# Side-chain swaps in an antibody Fv against bis(5'-nucleosyl)-tetraphosphatase

The target is bis(5'-nucleosyl)-tetraphosphatase (asymmetrical) from Gammaproteobacteria.

Target sequence: MTCVFCAIAAEQLPAERIYEDEHFIVLLDIFPLRPAHVLIVSREHAPFLKDLSSAASEQLLQLAQRMAAALRAAGYGEQGINFLINDGPTSNQHVPHLHLHLIPRRSGDVMPLLWRALTRFLPLARKRIEARLATEAQQLREALRNV

Starting Fv, numbered sequentially along each chain: VH: DVQLQESGPSLVKPSQTLSLTCSVTGDFVEGRSWSWIRKFPGNRLEYMGYVYIGGSASYNPSLKSRISITRDTSKNQYYLDLNSVTTEDTATYYCANSAGVYWGQGTLVTVSA VL: DIVLTQSPATLSVTPGNSVSLSCRASQSIDDFFHWYQQKSHESPRLLIKAASERLSGIPSRFSGSGSGTDFTLSINSVETEDFGMYFCQQVLTTPRTFGGGTKLEIK

The two are predicted to dock like this:
């Protein structure tokens, strides 16, 4: 009922927070497609990119660049990162609250990626994924200090 | 276990700057958002502002021209500076994490000539 | 600023009886709403987050309800350690604001 990202912004729900400022929260996707799957989430409830305030819009790509540098410094996505906004229901936007995906890619990951896309919401290997999320968040926080 | 402790002067003269320190143990100061809240005589609470994980701050608009909240990751502390104080700034000042789960003990600051 | 109005200002109760504390918001805040307890000489303690979610370690006699503009904290069978101040807080908009408080005291 309450928007999950608004609840995270209000600190009503826990999240692995890597970075935050007055416009954005950076956290890890708890149903990741790849290791270190990052979300840049707007603090304001803006369903679509067009609804984002001018101030936040001006800073989004700069933050994305900085987060991509942190990912690469931590060893994720050195050969590629997908930057993706699902903006509308036909683009698979399931939460009507702006979030930019950063998905670190690796050579040979197409078939595992398709498998994760089919299975990511099933309770498979949840303990391992949760432990990895904690490690990844720590690595990214450390990398972010130097970029 | 996260613990917070306020420190600073208990008496400040009008027109001076009130400066308080919150020492954080059991967690890294750059790992959370941290807040300052004050309680006036008469039991009124006011949320003053907070510092985000990224190091920027957000302030109550009623205080925006006078307030600064900063942190020092090497000392694991964050700070409140409130400029140009008056007797109306007499209050008990609390540091807390922004979720409101961990609070310091509070420190009474009296503004008096 | 969103104004939170708590009522009553003071509530006298005999231990063992049940009470309800009210908080009303000046505009809809959905469930972006918390309840705090503050006893004499102590710091505030978060009891209920998101209007109804009791924090770990909070006795089950405390419960919160409501959404939008009208919120209630209920205490079933008040115990002697429950006396003190209770504050509501909204966390939807900046500045976050508190209600004026309700003093729960022994009758």
């Amino acid at each position: 009922m309450t928007c999950v990202f608004c609840a995270i912004a209000a600190e009503q729900l826990p999240a692995e927070r890597i970075y935050e400022d007055e416009h954005f929260i950076v956290l890890l996707d708890i149903f990741p497609l790849r290791p270190a799957h990052v979300l840049i989430v707007s603090r304001e409830h803006a369903p679509f990119l067009k609804d984002l305030s001018s101030a936040a819009s001006e800073q989004l790509l700069q933050l994305a660049q900085r987060m991509a540098a942190a990912l690469r410094a931590a060893g994720y996505g050195e050969q590629g990162i997908n930057f993706l906004i699902n903006d509308g229901p036909t683009s698979n936007q399931h939460v009507p609250h702006l979030h930019l995906h950063l998905i670190p890619r690796r050579s040979g990951d197409v078939m595992p990626l398709l498998w994760r896309a089919l299975t990511r919401f099933l309770p498979l290997a949840r303990k391992r994924i949760e432990a990895r999320l904690a490690t990844e968040a720590q690595q990214l926080r450390e990398a972010l200090r130097n970029v | 276990d996260v613990q917070l402790q306020e420190s600073g002067p208990s008496l400040v003269k009008p027109s001076q700057t009130l400066s308080l320190t919150c020492s954080v143990t059991g967690d890294f100061v750059e790992g959370r958002s941290w807040s300052w809240i004050r309680k006036f005589p008469g039991n009124r609470l006011e949320y003053m502002g907070y510092v985000y994980i990224g190091g920027s701050a957000s302030y109550n608009p009623s205080l925006k021209s006078r307030i600064s909240i900063t942190r020092d990751t090497s000392k694991n502390q964050y700070y409140l500076d409130l400029n140009s104080v008056t007797t109306e700034d007499t209050a008990t000042y609390y540091c807390a994490n922004s979720a409101g789960v961990y609070w310091g003990q509070g420190t009474l600051v009296t503004v008096s000539a | 600023d969103i104004v939170l109005t708590q009522s009553p200002a003071t509530l006298s109760v005999t231990p063992g009886n049940s009470v309800s504390l009210s908080c009303r918001a000046s505009q809809s805040i959905d469930d972006f709403f918390h309840w705090y307890q503050q006893k004499s000489h102590e710091s505030p303690r978060l009891l209920i987050k998101a209007a109804s979610e009791r924090l770990s370690g909070i006795p089950s006699r405390f419960s919160g309800s409501g959404s939008g503009t009208d919120f209630t904290l209920s205490i079933n069978s008040v115990e002697t350690e429950d006396f003190g101040m209770y504050f509501c807080q909204q966390v939807l908009t900046t500045p976050r604001t508190f209600g004026g408080g309700t003093k729960l005291e022994i009758k």

Every structure here, and every gain, loss or tie, is computed rather than measured.

## CDR-H2 and the target's acidic stretch

What does VH Tyr52His + VL Ala50Asn do to the starting design? Predicted affinity decreases, so the start remains the current lead. VH Tyr52 lies against target Glu20, Asp21, Glu22 and Arg43, while VL Ala50 only grazes target Gln12. The smaller histidine may cover that patch less well, but the variant has no reliable modelled pose, and neither swap can be singled out.

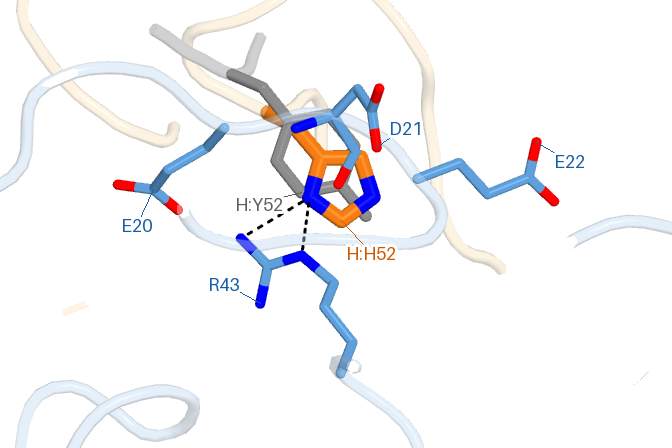
VH Tyr52His beside target Glu20, Asp21, Glu22 and Arg43, with the old side chain gray, the new one orange and target residues blue. Dashes in these pictures mark polar contacts in a single prediction; the text follows the consensus of the predictions, so the two can differ.

How does VH Ser56Asp fare? It is expected to be a weaker binder and is dropped. The serine sits at the edge of target Asp21 and Glu22. The variant cannot be placed with confidence, but repulsion between neighbouring carboxylates is a likely cause.

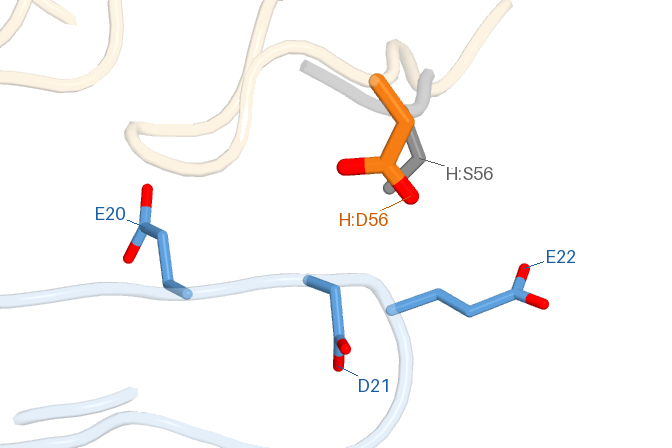
VH Ser56Asp near target Glu20, Asp21 and Glu22.

## CDR-H1 and the target's C-terminal helix

What follows from VH Gly31Tyr? The variant comes out ahead in the prediction and becomes the current lead. The glycine makes no lasting contact, whereas the tyrosine rests against target Arg141. Aromatic rings pair well with arginine's flat guanidinium group and aliphatic stem, so the added surface probably explains the gain.

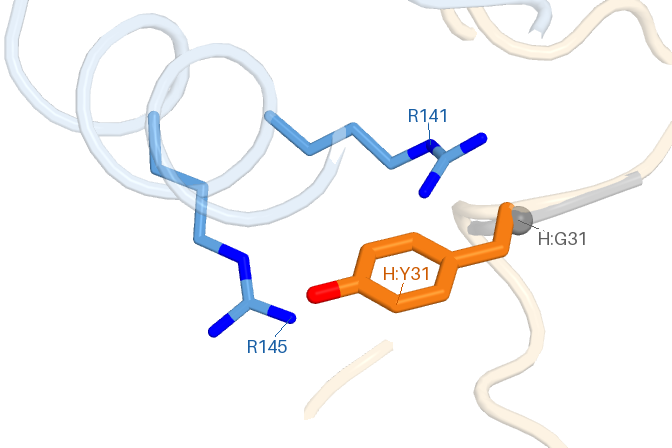
VH Gly31Tyr with target Arg141 and Arg145.

## The central patch and the target's N-terminal region

What happens with VH Tyr52His + VL Phe32Glu? Predicted affinity decreases sharply, and the current lead stays. Besides altering VH Tyr52, this removes a VL ring that covers target Cys6, Ala7, Ala10 and Gln12. No dependable pose emerges. Burying a charge on that largely nonpolar surface should be costly, though the glutamate is never tested alone.

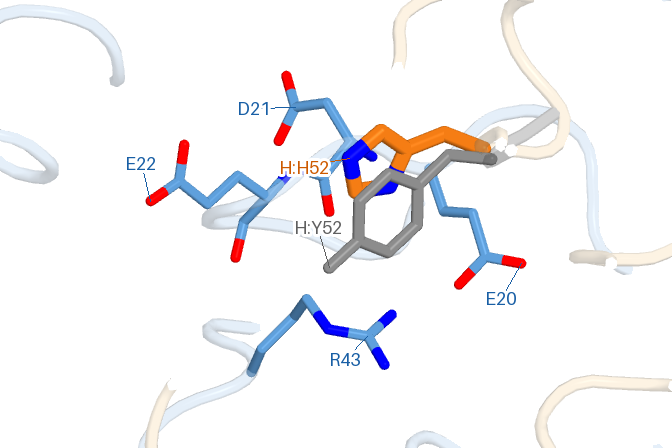
VH Tyr52His against target Glu20, Asp21, Glu22 and Arg43.

What is the effect of VH Gly54Ser? It falls behind in the prediction and is not kept. The glycine forms a backbone-to-backbone hydrogen bond with target Glu20. The serine variant's pose is uncertain, so contacts cannot explain the loss.

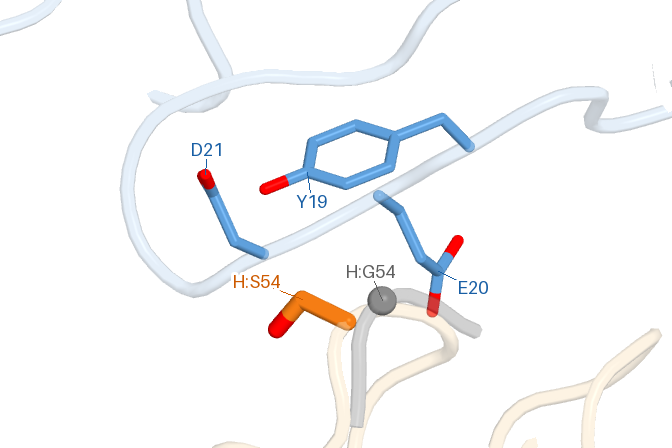
VH Gly54Ser beside target Tyr19, Glu20 and Asp21.

## The heavy-chain loops around target Arg145 and Glu20

Does VH Phe28Ile + Glu30Asp change anything? Predicted affinity increases, and both swaps enter the current lead. VH position 28 still only brushes target Arg145, and the shorter acid at 30 keeps the salt bridge to it. VH Arg32 also moves close to the like-charged target Arg141, hardly an obvious benefit. The contacts leave this gain unexplained.

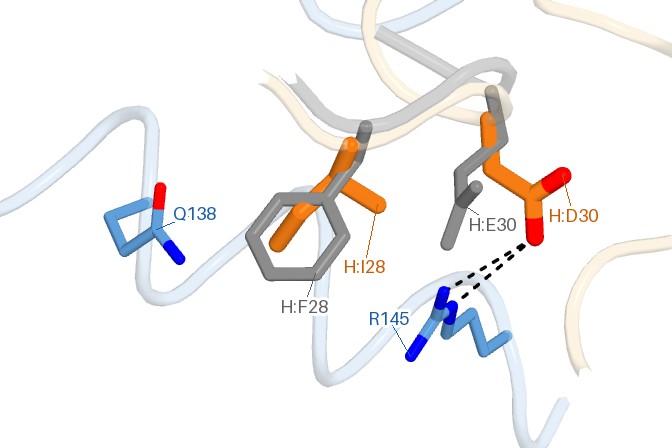
VH Glu30Asp and Phe28Ile with target Gln138 and Arg145.

How does VH Gly54Ser behave in this background? The prediction is essentially level, and the glycine stays. The serine preserves the backbone bond to target Glu20, adds a hydrogen bond to that residue's backbone, and touches target Tyr19 and Asp21. Serine can therefore fit, yet it helps in neither background: extra contacts need not raise predicted affinity.

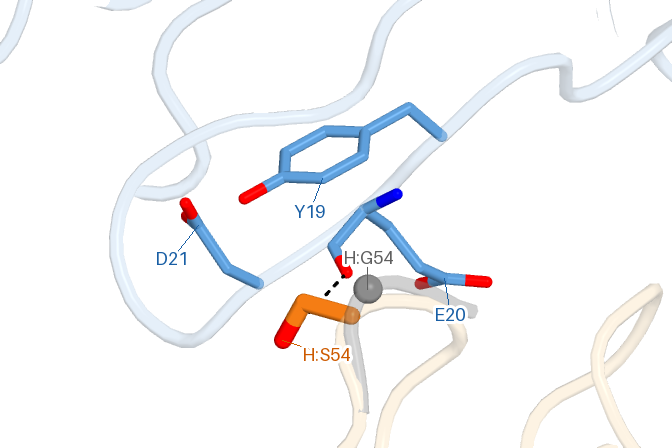
VH Gly54Ser next to target Tyr19, Glu20 and Asp21.

## CDR-L1 and the heavy-chain contacts

Where does VH Tyr31Asp + VL Phe32Leu land? Predicted affinity is about unchanged, and neither swap is adopted. In the current lead, VH Tyr31 hydrogen-bonds to target Gln138 and Glu142. Aspartate gives up those bonds, stays against target Arg141 and forms a salt bridge with target Arg145.

The VL leucine still touches target Thr2 and Gln12 but no longer reaches Cys6, Ala7 or Ala10. VH Ala99 loses its packing on target Glu11, while the backbones of VL Asp31 and Phe33 gain hydrogen bonds to target Thr2 and Gln12, respectively. Gains and losses may cancel, so neither swap is shown to be neutral alone.

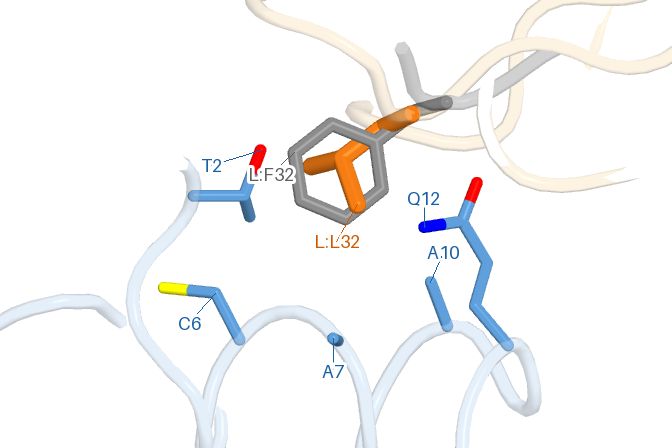
VL Phe32Leu over target Thr2, Cys6, Ala7, Ala10 and Gln12.

What comes of VH Ser98Tyr + VL Asp31Asn? This variant is expected to be a stronger binder and takes over as the current lead. In CDR-H3, the serine hardly reaches target Glu11, whereas the tyrosine lies against both Ala10 and Glu11. The VL asparagine retains the hydrogen bonds to target Thr2 and Gln12 and fits more closely against Thr2.

VL Arg96 gains a hydrogen bond to the backbone of target Ala10, although VH Ala99 loses its bond and packing with target Glu11. Better filling and less negative charge near an acidic surface are both plausible contributors.

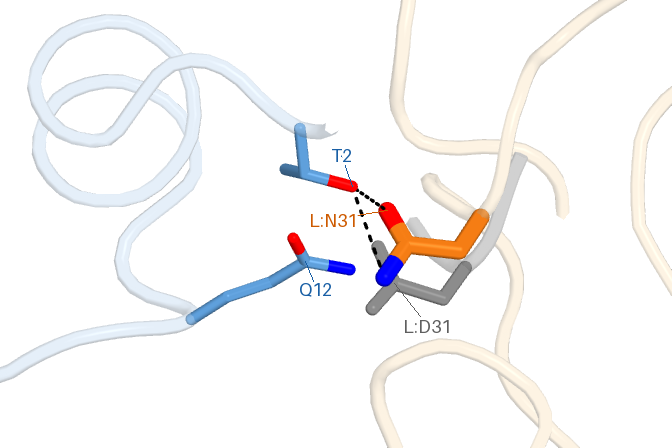
VL Asp31Asn with target Thr2 and Gln12.

What about VH Ala99His + VL Asn31His? It comes out far behind in the prediction and is discarded. VH His99 packs against target Glu11 and bonds to it through the backbone, and VL Ala50 settles against target Gln12. However, VL His31 keeps only the backbone bond to Gln12, losing target Thr2, and VL Arg96 lets go of target Ala10. The bulkier rings may disturb this polar network, though their separate effects are unknown.

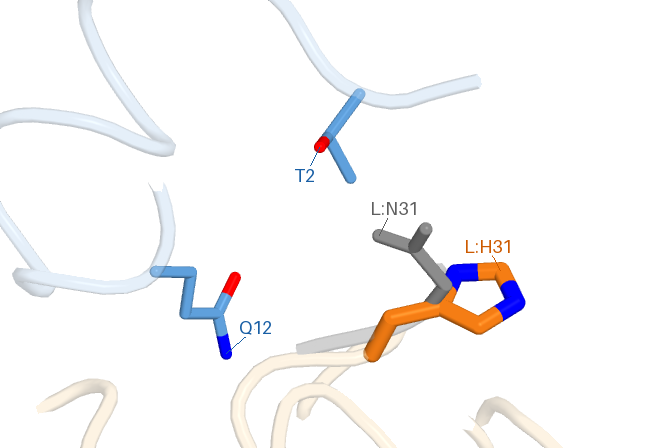
VL Asn31His beside target Thr2 and Gln12.

## The target's strand and its flanking glutamates

How does VH Ser33Asn + Ile53Met compare? Predicted affinity increases, making this the current lead. The serine hydrogen-bonds to target Glu20, while asparagine's longer amide reaches both Glu11 and Glu20. The flexible methionine adds target Ile18 to the isoleucine's contacts with Arg17, Tyr19 and Glu20. New hydrogen bonds also link VH Ser56 to target Glu22 and VH Tyr98 to target Arg43. Either swap, or both, could drive the gain.

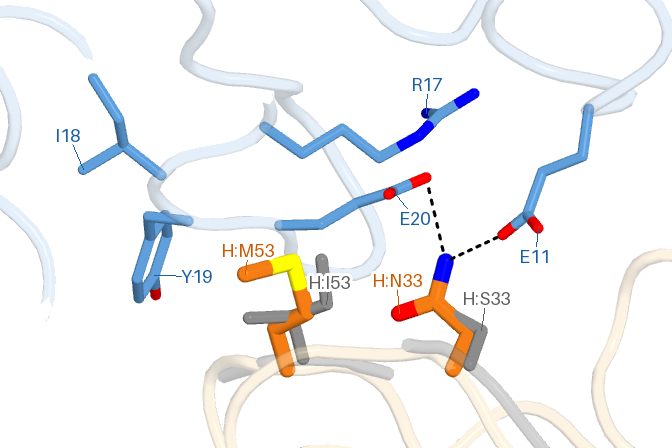
VH Ile53Met and Ser33Asn with target Glu11, Arg17, Ile18, Tyr19 and Glu20.

What results from VH Asn33Pro + VL Phe33Leu? The variant is expected to be a much weaker binder, and the current lead holds. Proline touches target Glu20 but cannot donate hydrogen bonds to either glutamate. VH Met53 loses target Arg17, VH Ser56 loses its bond to target Glu22, and VH Tyr98 leaves target Ala10, with VH Ala99 regaining target Glu11. The lost bonds point toward the proline, but VL position 33, which only skims target Gln12 either way, could affect loop support.

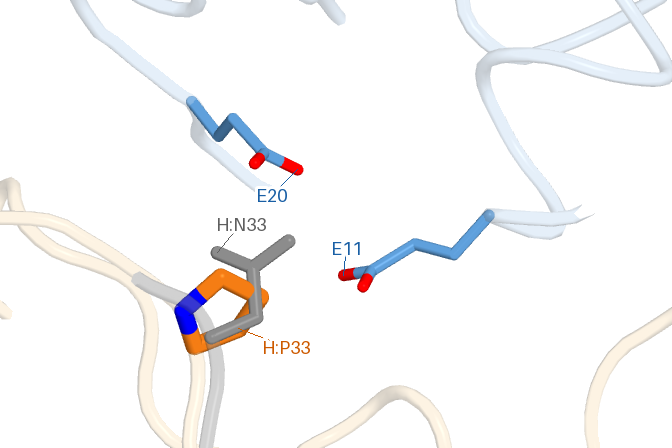
VH Asn33Pro near target Glu11 and Glu20.

What does VH Tyr52Phe do? Predicted affinity hardly moves, and tyrosine is retained. Phenylalanine covers the same target residues, Glu20, Asp21, Glu22 and Arg43, although VH Tyr98 loses its hydrogen bond to Arg43. This suggests that the ring matters more than the hydroxyl.

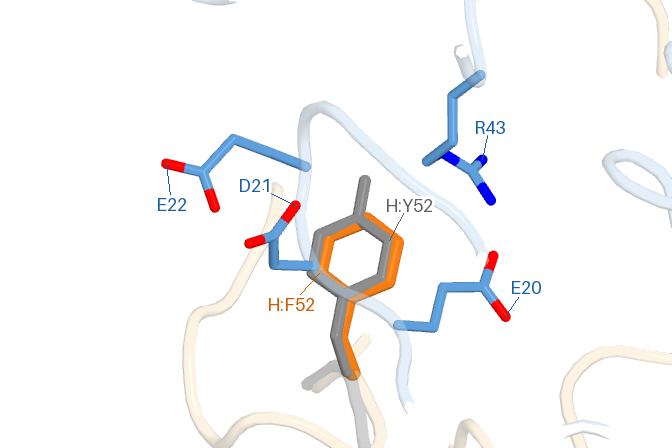
VH Tyr52Phe against target Glu20, Asp21, Glu22 and Arg43.

And VH Tyr50Glu + Tyr52Glu? Predicted affinity decreases steeply, and the swaps are left out. VH Tyr50 lightly touches target Arg43, which might seem to invite an acid, but VH position 52 also faces the target's Glu20–Glu22 stretch. With no trustworthy pose, lost aromatic packing and charge repulsion remain inferences.

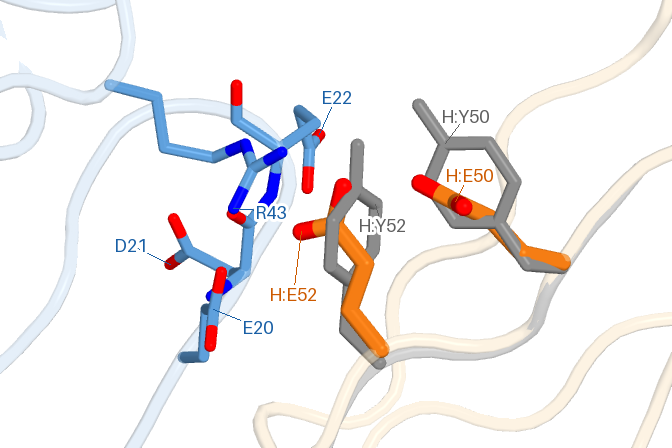
VH Tyr52Glu and Tyr50Glu, laid onto the earlier design's pose, with target Glu20, Asp21, Glu22 and Arg43.

## The whole interface

The best design carries VH Phe28Ile + Glu30Asp + Gly31Tyr + Ser33Asn + Ile53Met + Ser98Tyr and VL Asp31Asn. It comes out far ahead of the start in the prediction, with a confidently modelled interface.

Final Fv: VH: DVQLQESGPSLVKPSQTLSLTCSVTGDIVDYRNWSWIRKFPGNRLEYMGYVYMGGSASYNPSLKSRISITRDTSKNQYYLDLNSVTTEDTATYYCANYAGVYWGQGTLVTVSA VL: DIVLTQSPATLSVTPGNSVSLSCRASQSIDNFFHWYQQKSHESPRLLIKAASERLSGIPSRFSGSGSGTDFTLSINSVETEDFGMYFCQQVLTTPRTFGGGTKLEIK

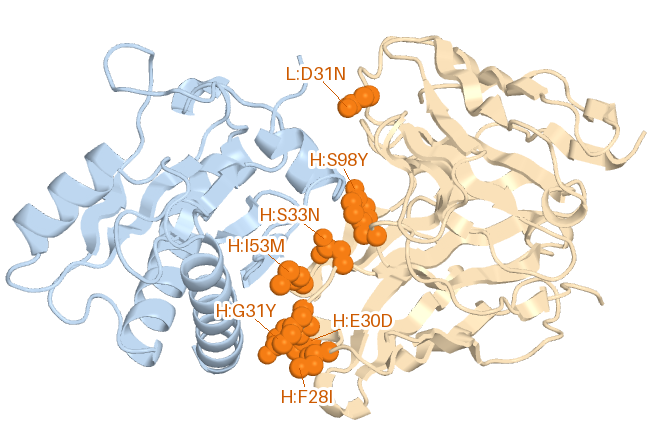
The final complex, with the target pale blue, the binder pale orange and side chains that differ from the start as orange spheres.

Around the target's Arg17–Glu22 stretch, the predictions favor a six-membered aromatic ring at VH 52, methionine at VH 53 together with asparagine at VH 33, glycine at VH 54 and a neutral hydrogen-bonding serine at VH 56. On the C-terminal helix, they favor an acid at VH 30 for target Arg145 and tyrosine at VH 31 for target Arg141.

Near the target's N-terminus, the favored design has tyrosine at VH 98 over target Ala10 and Glu11, a hydrophobic side chain at VL 32, and asparagine at VL 31 for target Thr2 and Gln12. VL Asp30, His34, Lys49 and Arg96 complete that contact area.

The predictions disfavor an acid at VH 56. From paired swaps, they also caution against acids at VH 50, VH 52 or VL 32, proline at VH 33, and histidine at VH 52, VH 99 or VL 31.